The target is UPF0225 protein E2I14_16750, or possibly one domain of it.

Target sequence: MAKSNQALDCPCGTGKKFEQCCGVYLSGQELAPNALALMRSRYTAYVMEDQAYLQKTWHASTRPAVQLDQQESCKWLGLTIVAQQQDAQHGTVEFIAKYKVNGRAQRLHEKSNFVLEDGAWLYVDGVFPDQ

Starting nanobody binder, numbered sequentially along the chain: QVKLEESGGGLVQAGGSLRLSCAASGSTRSIFREGWFRQAPGKEREFVADIIISHPLKYYADSVKGRFTIYRDNYKNTVYLQMNSLKPEDTAVYYCNARLSGSTLNYWGQGTQVTVSS

Computed backbone of the complex, before any changes:
């Protein structure tokens, strides 16, 4: 695969290169150290269609029963962090992710909940302020 | 409290189509996930499809992929299941389900019968 010879900007929008940002988490070299890092890495996993990482980092109590249907892919356009809060075992991240499906621009505005279990941060669920 | 009300079931010939609706009312702003399950006579309730609110991606059981489509009308607080190319094996009571953010509680509708005749 030819793309790996050039440094890619991380899709999550930190300004860092992928391999020095979300790539260390997606590859399994490191665990995300906090809720924000986990959230950014999950966004990057959506962009890169890394379903294994999404499943691995999703709390079992809320995880979808089946893997993502490939025919419903979208094009992600960017991520904005609105707010974040974290303590030792819980965190929230509010973000806006823009995407396009069938040529129509859409946005996902979510305040997501995260927990630390057995040394790993996990996505649990969220609320949607635009609702 | 969230109340779910299904509609759109009925009798249809194999190869036909139906659209199920599930209207949500009450404390709907906390809904995180909505979906459809079904239960055929003598079988356990099985997952059909679900959607996480505002997420673009949807999840389907293998037995319905390519034939069923889940989607939501946020204006009406209603989730739909478009069922195409129906088979006798799709005969079941279809239940709407909602899961709230921050809660282990699941809300279920009363169910709507879908019968697919050969």
């Amino acid at each position: 695969m030819a793309k790996s010879n050039q440094a890619l900007d991380c899709p999550c929008g930190t300004g860092k290169k992928f391999e020095q940002c979300c790539g260390v988490y997606l590859s399994g070299q490191e665990l995300a150290p906090n809720a924000l890092a986990l959230m950014r890495s999950r966004y990057t996993a959506y962009v890169m269609e890394d379903q294994a990482y999404l499943q691995k980092t999703w709390h079992a109590s809320t995880r979808p029963a089946v893997q993502l249907d490939q025919q419903e892919s979208c094009k992600w356009l960017g991520l904005t962090i609105v707010a974040q809060q974290q303590d030792a075992q819980h965190g929230t991240v509010e973000f806006i992710a823009k995407y396009k499906v069938n040529g129509r621009a859409q946005r996902l505005h979510e305040k997501s909940n995260f927990v630390l279990e057995d040394g790993a941060w996990l996505y649990v669920d969220g609320v949607f302020p635009d609702q | 409290q969230v109340k779910l009300e299904e509609s759109g079931g009925g009798l249809v010939q194999a190869g036909g189509s139906l659209r199920l609706s599930c209207a949500a009312s009450g404390s709907t702003r906390s809904i995180f996930r909505e979906g459809w399950f079904r239960q055929a006579p003598g079988k356990e309730r099985e997952f059909v499809a679900d959607i996480i609110i505002s997420h673009p991606l949807k999840y389907y059981a293998d037995s319905v992929k390519g034939r069923f489509t889940i989607y939501r009308d946020n204006y009406k607080n209603t989730v739909y299941l478009q069922m195409n190319s129906l088979k006798p094996e799709d005969t079941a009571v279809y239940y709407c389900n909602a899961r709230l953010s921050g809660s282990t509680l699941n809300y279920w509708g009363q169910g709507t019968q879908v019968t697919v005749s050969s």

All structures and binding outcomes here are computed rather than measured.

## Ser54→Leu

Is Ser54→Leu, in the binder's CDR2, predicted to bind better or worse than the starting sequence? Better. Leucine keeps serine's backbone hydrogen bond to target Tyr99 and adds packing against target Leu108 and Phe128, probably covering a hydrophobic patch that serine left open. This mutant becomes the parent sequence.

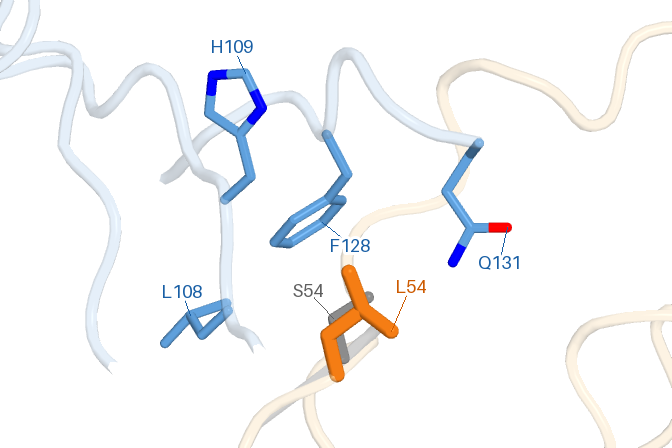
Ser54→Leu near target Leu108 and Phe128, with the old side chain gray, the new one orange and target residues blue. Each close-up shows one of several predicted models, with close polar atoms joined by dashes; the text follows the consensus of the predictions, so the two can differ.

## Phe32→Gln

Can Phe32→Gln, in CDR1, out-bind the parent sequence? No, it is predicted to fall far short. Phenylalanine lies against target Tyr123, Asp125, Gly126 and Phe128, whereas the glutamine mutant has no reliable docked position. A flexible amide seems a poor substitute for the flat ring.

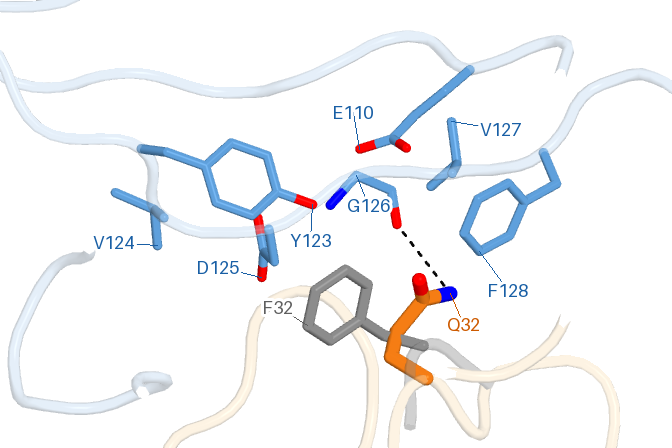
Phe32→Gln near target Tyr123, Asp125, Gly126 and Phe128.

## Phe32→Leu and Ile53→Val

Do Phe32→Leu and the CDR2 replacement Ile53→Val tighten or loosen the modelled complex? They loosen it greatly. Placement becomes uncertain, so neither the contacts at position 32 nor Ile53's packing on target Phe128 and Gln131 can be followed. Losing the ring again is a plausible cause, though this pair cannot establish that.

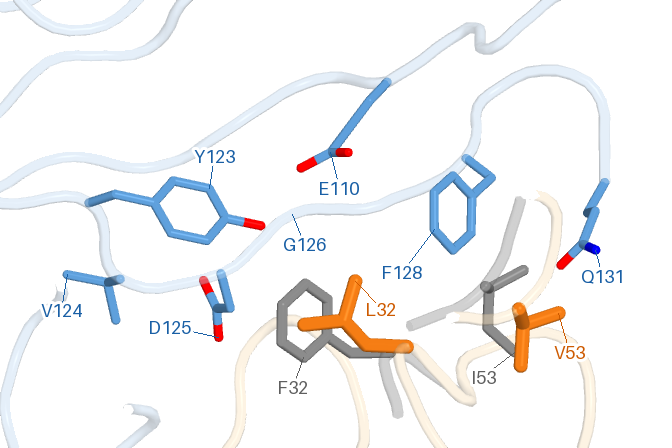
Phe32→Leu and Ile53→Val near target Tyr123, Phe128 and Gln131.

## Ser30→Lys and Ile53→Val

True or false: Ser30→Lys in CDR1, together with Ile53→Val, changes predicted binding very little. False; it improves. Neither residue at position 30 touches the target steadily, and valine meets target Phe128 and Gln131 just as isoleucine did. The contacts do not explain the gain or show which replacement supplies it. Both enter the parent sequence.

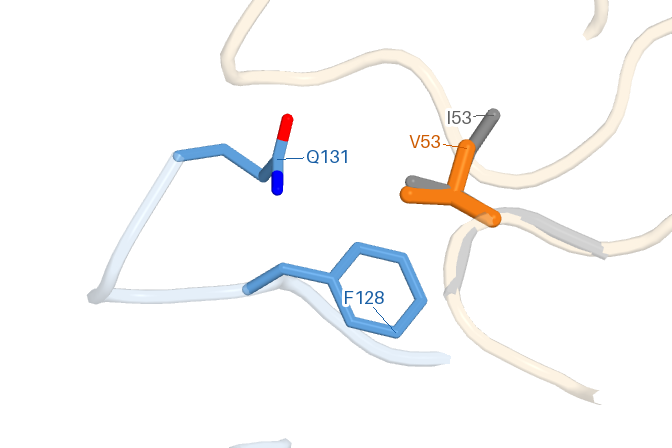
Ile53→Val beside target Phe128 and Gln131.

## Arg33→Tyr and Pro56→Val

Should we expect better or worse binding from Arg33→Tyr in CDR1 with Pro56→Val in CDR2? Far worse. Arginine's hydrogen bond to the backbone of target Thr62 disappears, and tyrosine finds no steady partner. Valine keeps proline's contacts with target Trp76 and Tyr99 but loses Cys74.

The binder also shifts, with its Phe32 leaving target Tyr123 and Gly126 for Thr62. Either replacement could be responsible, and neither is kept.

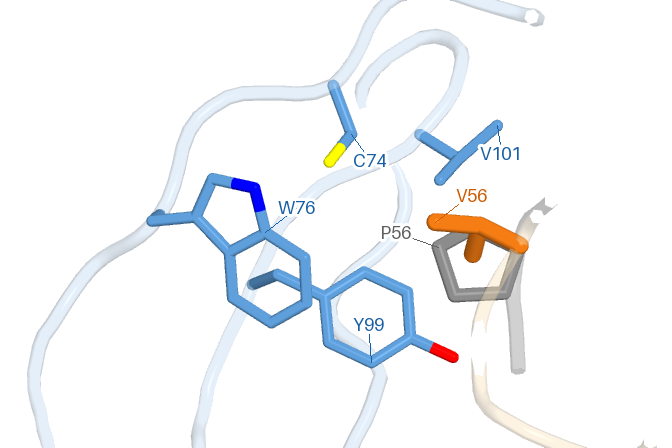
Pro56→Val near target Cys74, Trp76 and Tyr99.

## Arg29→Ser

Can Arg29→Ser, in CDR1, beat the parent sequence in predicted binding? No, it ties. Arginine hydrogen-bonds to the backbone of target Pro129 and Gln131 and rests against the latter, while serine only grazes Gln131. Bonds to a potentially mobile chain end may be worth little. Arg29 stays.

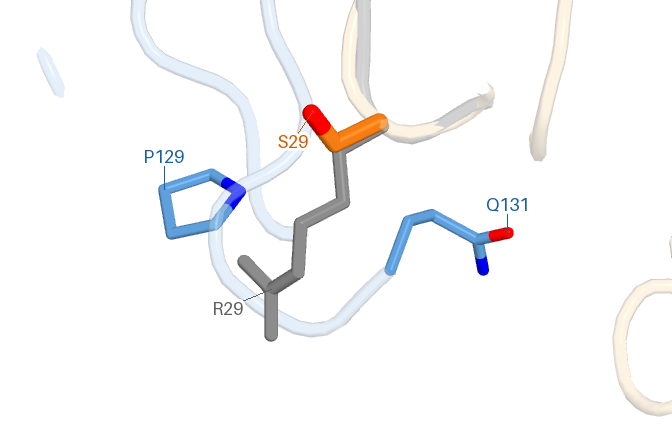
Arg29→Ser near target Pro129 and Gln131.

## Val53→Thr

In the model, does Val53→Thr tighten or loosen the complex? It loosens it. Threonine still touches target Phe128 but loses Gln131, and a new hydrogen bond from binder Arg33 to the backbone of target Arg63 does not compensate. Threonine resembles valine in shape, so its hydroxyl probably suits this site less well than a methyl group.

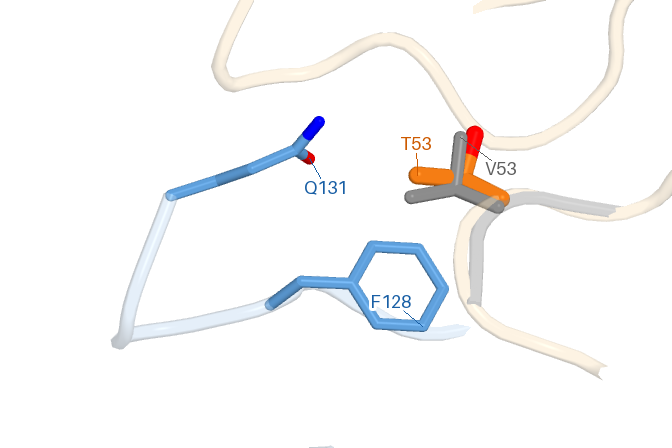
Val53→Thr beside target Phe128 and Gln131.

## Leu57→Met

True or false: Leu57→Met, in CDR2, makes little difference to computed binding. False; it improves. Both side chains pack against the target's helical Tyr46 and loop residue Leu68. The unchanged partners leave the gain unexplained, although the longer, more flexible methionine may fit them more closely. Met57 joins the parent sequence.

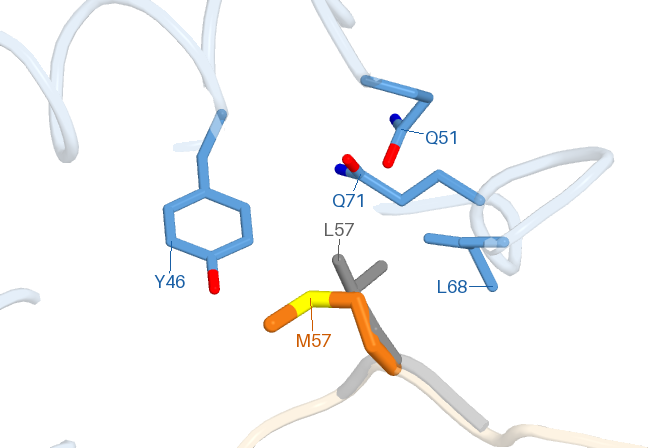
Leu57→Met near target Tyr46 and Leu68.

## Pro56→Ala

Would Pro56→Ala be expected to bind better or worse than the parent sequence? Much worse. Proline nestles against target Cys74, Trp76 and Tyr99, while the alanine mutant cannot be placed with confidence. Proline's ring probably both fits the aromatic surface and holds CDR2 in shape, which would also fit the earlier loss with valine.

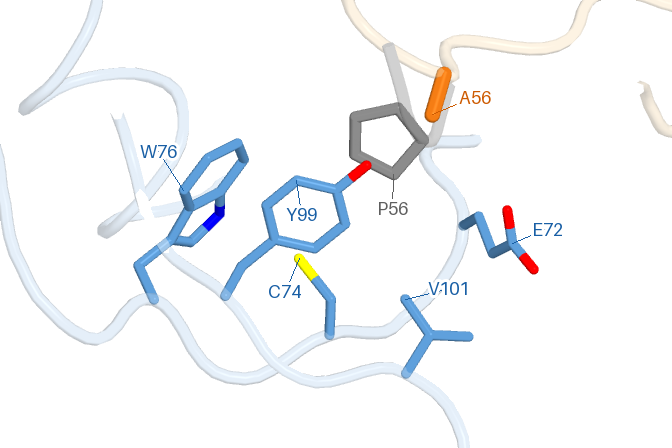
Pro56→Ala near target Cys74, Trp76 and Tyr99.

## Phe32→Ile

Can Phe32→Ile out-bind the parent sequence in the model? No, it falls well short. No dependable arrangement replaces phenylalanine's packing on target Tyr123, Asp125, Gly126 and Phe128. Isoleucine is hydrophobic too, so the site appears to need the ring's size or flatness as well.

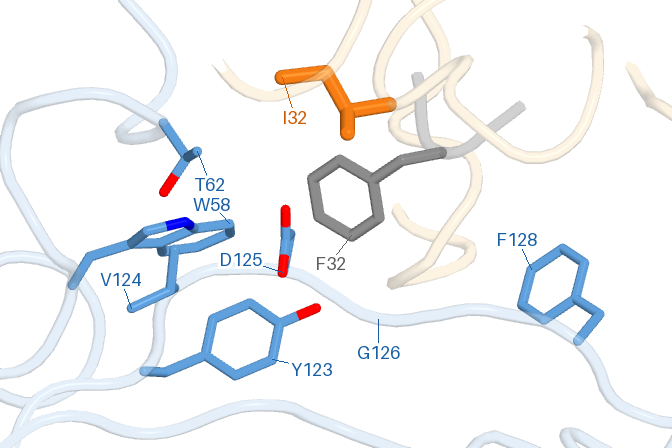
Phe32→Ile near target Tyr123, Gly126 and Phe128.

## Tyr59→Phe

Does Tyr59→Phe, in CDR2, tighten or loosen the computed complex? It loosens it. Both rings lie against the target's Pro64, Val66 and Leu68 loop. Only the hydroxyl is removed, so it appears to help, but the contacts do not show how.

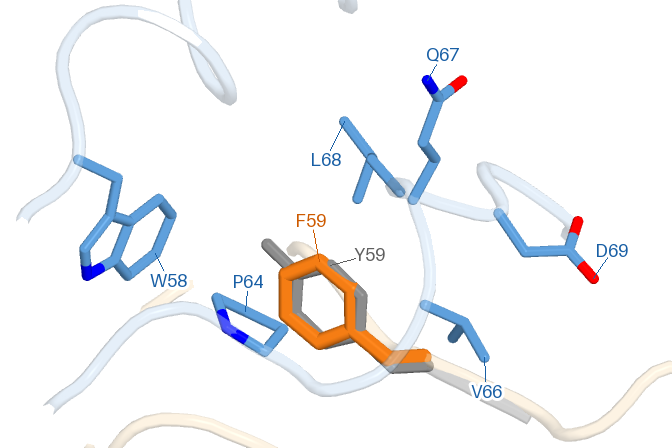
Tyr59→Phe beside target Pro64, Val66 and Leu68.

## Ser101→Asn

True or false: Ser101→Asn, in CDR3, leaves predicted binding nearly unchanged. True. Asparagine keeps serine's hydrogen bond to the backbone of target Gly126, trades the one to Asp125 for one to Asn113, and packs along target Asp125, Gly126 and Val127. The gains and losses seem to balance, and Ser101 remains.

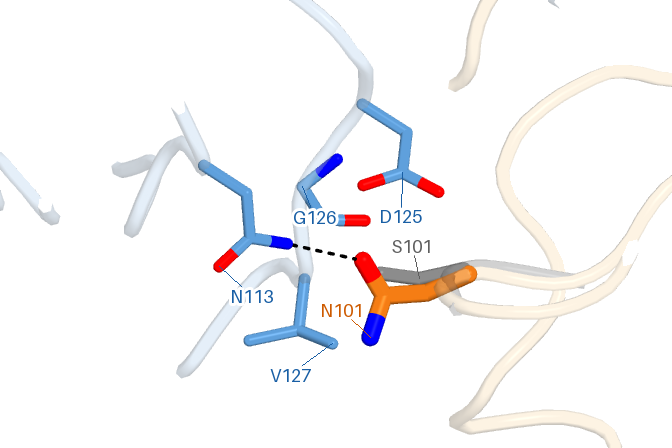
Ser101→Asn near target Asn113, Asp125, Gly126 and Val127.

## Phe32→Asn and Ser101→Ala

Is a mutant carrying Phe32→Asn and Ser101→Ala predicted to bind better or worse? Worse. Asparagine exchanges the ring's broad packing for a hydrogen bond to the backbone of target Gly126. Alanine loses serine's bonds to target Asp125 and Gly126 and merely brushes that strand. Both losses may contribute, and neither replacement is kept.

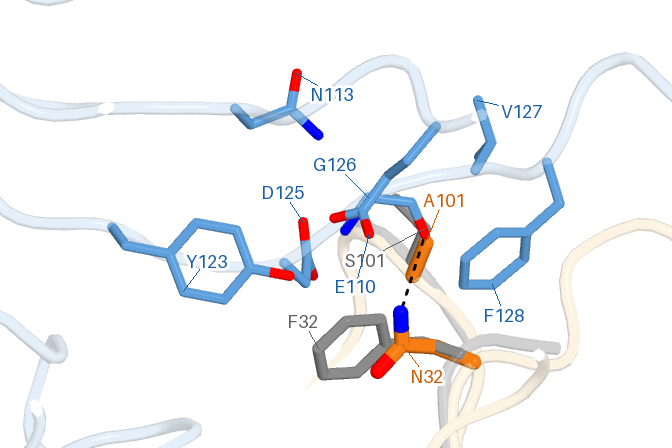
Phe32→Asn and Ser101→Ala near target Tyr123, Asp125, Gly126 and Phe128.

## Ile52→Val

Can Ile52→Val, in CDR2, improve on the parent sequence's computed binding? No, the two are about level. Valine retains isoleucine's packing on target Trp58, which binder Phe32 now touches too, perhaps making up for the missing carbon. The parent sequence keeps Ile52.

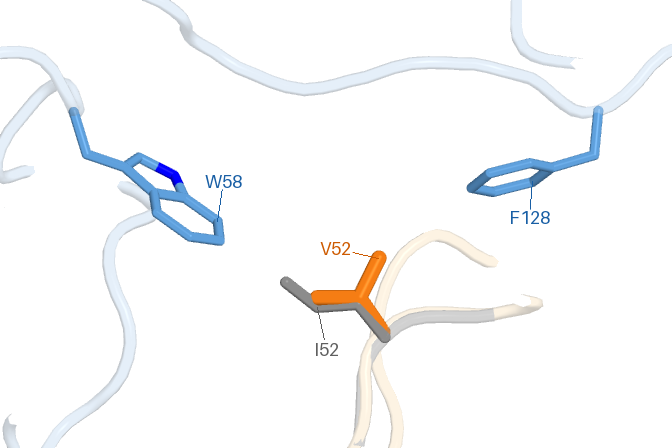
Ile52→Val beside target Trp58.

## Val53→Ile and Lys58→His

Do the CDR2 replacements Val53→Ile and Lys58→His tighten or loosen the modelled complex? They loosen it. Lysine's salt bridge to target Glu72 is lost, and the shorter, mostly neutral histidine hardly reaches Glu72 or Leu68. Isoleucine keeps target Phe128, but both it and binder Leu54 lose target Gln131. The cost cannot be divided between the replacements.

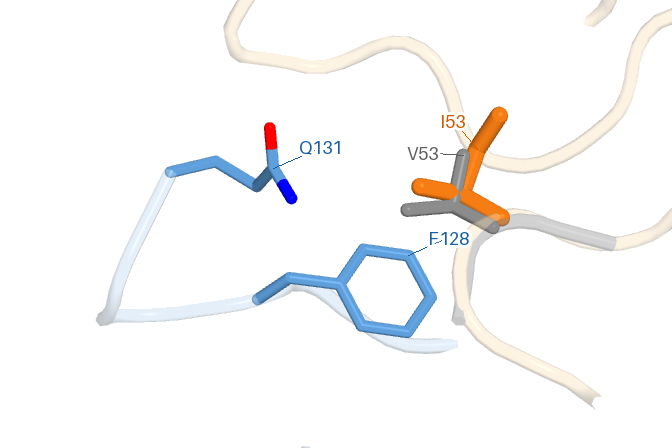
Val53→Ile near target Phe128 and Gln131.

## Ile52→Tyr

True or false: Ile52→Tyr has little effect on predicted binding. False; it deteriorates sharply. Isoleucine sits against target Trp58, but the tyrosine mutant yields no trustworthy complex. Since valine is tolerated, the likely problem is a ring too bulky for the space.

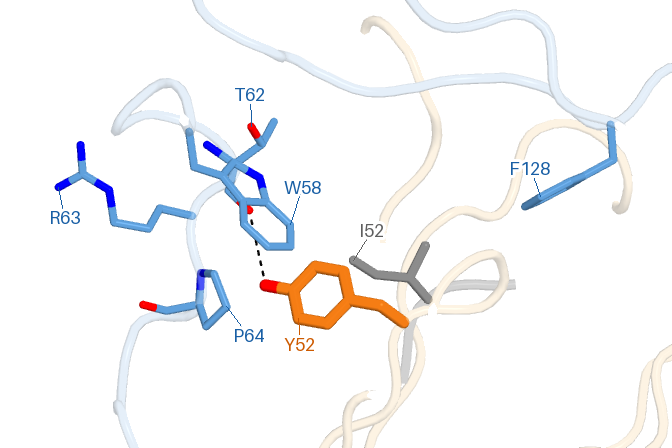
Ile52→Tyr near target Trp58, Thr62 and Phe128.

## Phe32→Arg and Tyr59→Val

Should Phe32→Arg with Tyr59→Val give better or worse computed binding? Far worse. The mutant has no convincing docked position once it loses both rings, one facing target Tyr123 and Phe128, the other target Pro64, Val66 and Leu68. Each position has already proved sensitive alone, so both replacements may matter.

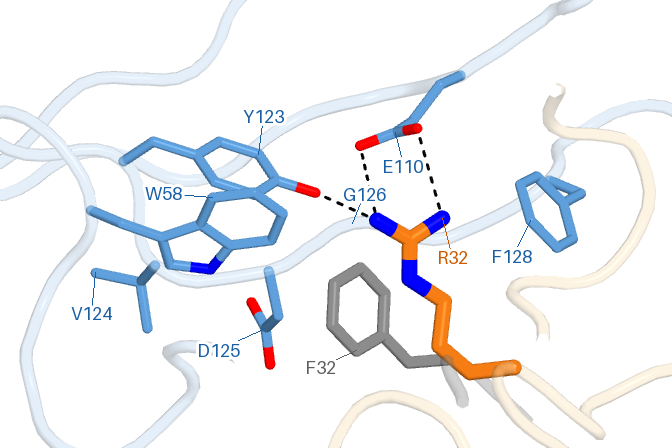
Phe32→Arg near target Tyr123, Asp125 and Phe128.

## Met57→Leu and Ser101→Ala

Can Met57→Leu with Ser101→Ala out-bind the parent sequence? No, it is predicted to fall short. Leucine keeps methionine's contacts with target Tyr46 and Leu68, alanine again gives up the hydrogen bonds to target Asp125 and Gly126, and binder Leu54 loses target Gln131. Reversing the earlier gain at position 57 probably contributes, while alanine's share is unknown.

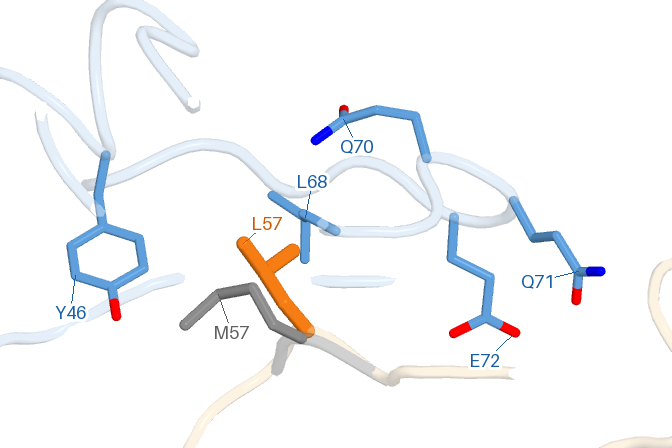
Met57→Leu near target Tyr46 and Leu68.

## What this target wants

The best design carries Ser30→Lys, Ile53→Val, Ser54→Leu and Leu57→Met, and is predicted to bind far better than the starting nanobody.

Final sequence: QVKLEESGGGLVQAGGSLRLSCAASGSTRKIFREGWFRQAPGKEREFVADIIVLHPMKYYADSVKGRFTIYRDNYKNTVYLQMNSLKPEDTAVYYCNARLSGSTLNYWGQGTQVTVSS

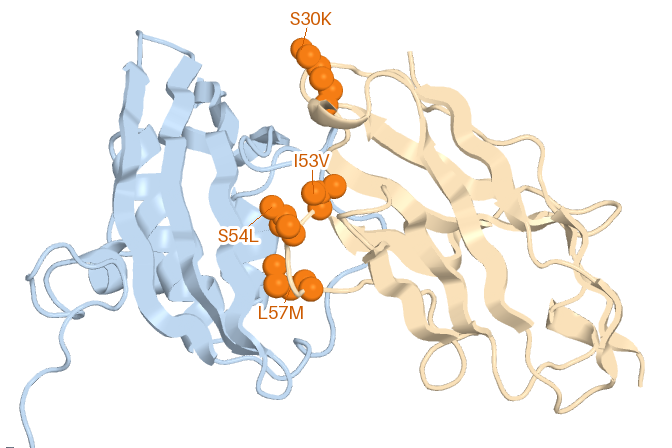
The final complex, with the target pale blue, the binder pale orange and side chains that differ from the start as orange spheres.

The predictions favor keeping two rings in the binder: Phe32 against target Tyr123, Gly126 and Phe128, and Pro56 against target Cys74, Trp76 and Tyr99. Every mutant that replaces either one does worse.

Around them, the model prefers well-fitted, largely hydrophobic side chains in CDR2. These are isoleucine or valine at 52 against target Trp58, valine at 53 against target Phe128, leucine at 54 against target Leu108 and Phe128, methionine at 57 against target Tyr46 and Leu68, and tyrosine at 59 along the target's Pro64 loop.

Among the binder's polar contacts, serine or asparagine serves equally at 101, and Arg29 appears dispensable. Arg33's bond to target Thr62 and Lys58's salt bridge to target Glu72 seem worth keeping, although both residues, like Lys30, are tested only in pairs. The predictions argue against a bulky ring at 52, a polar side chain at 53 and removal of the hydroxyl at 59.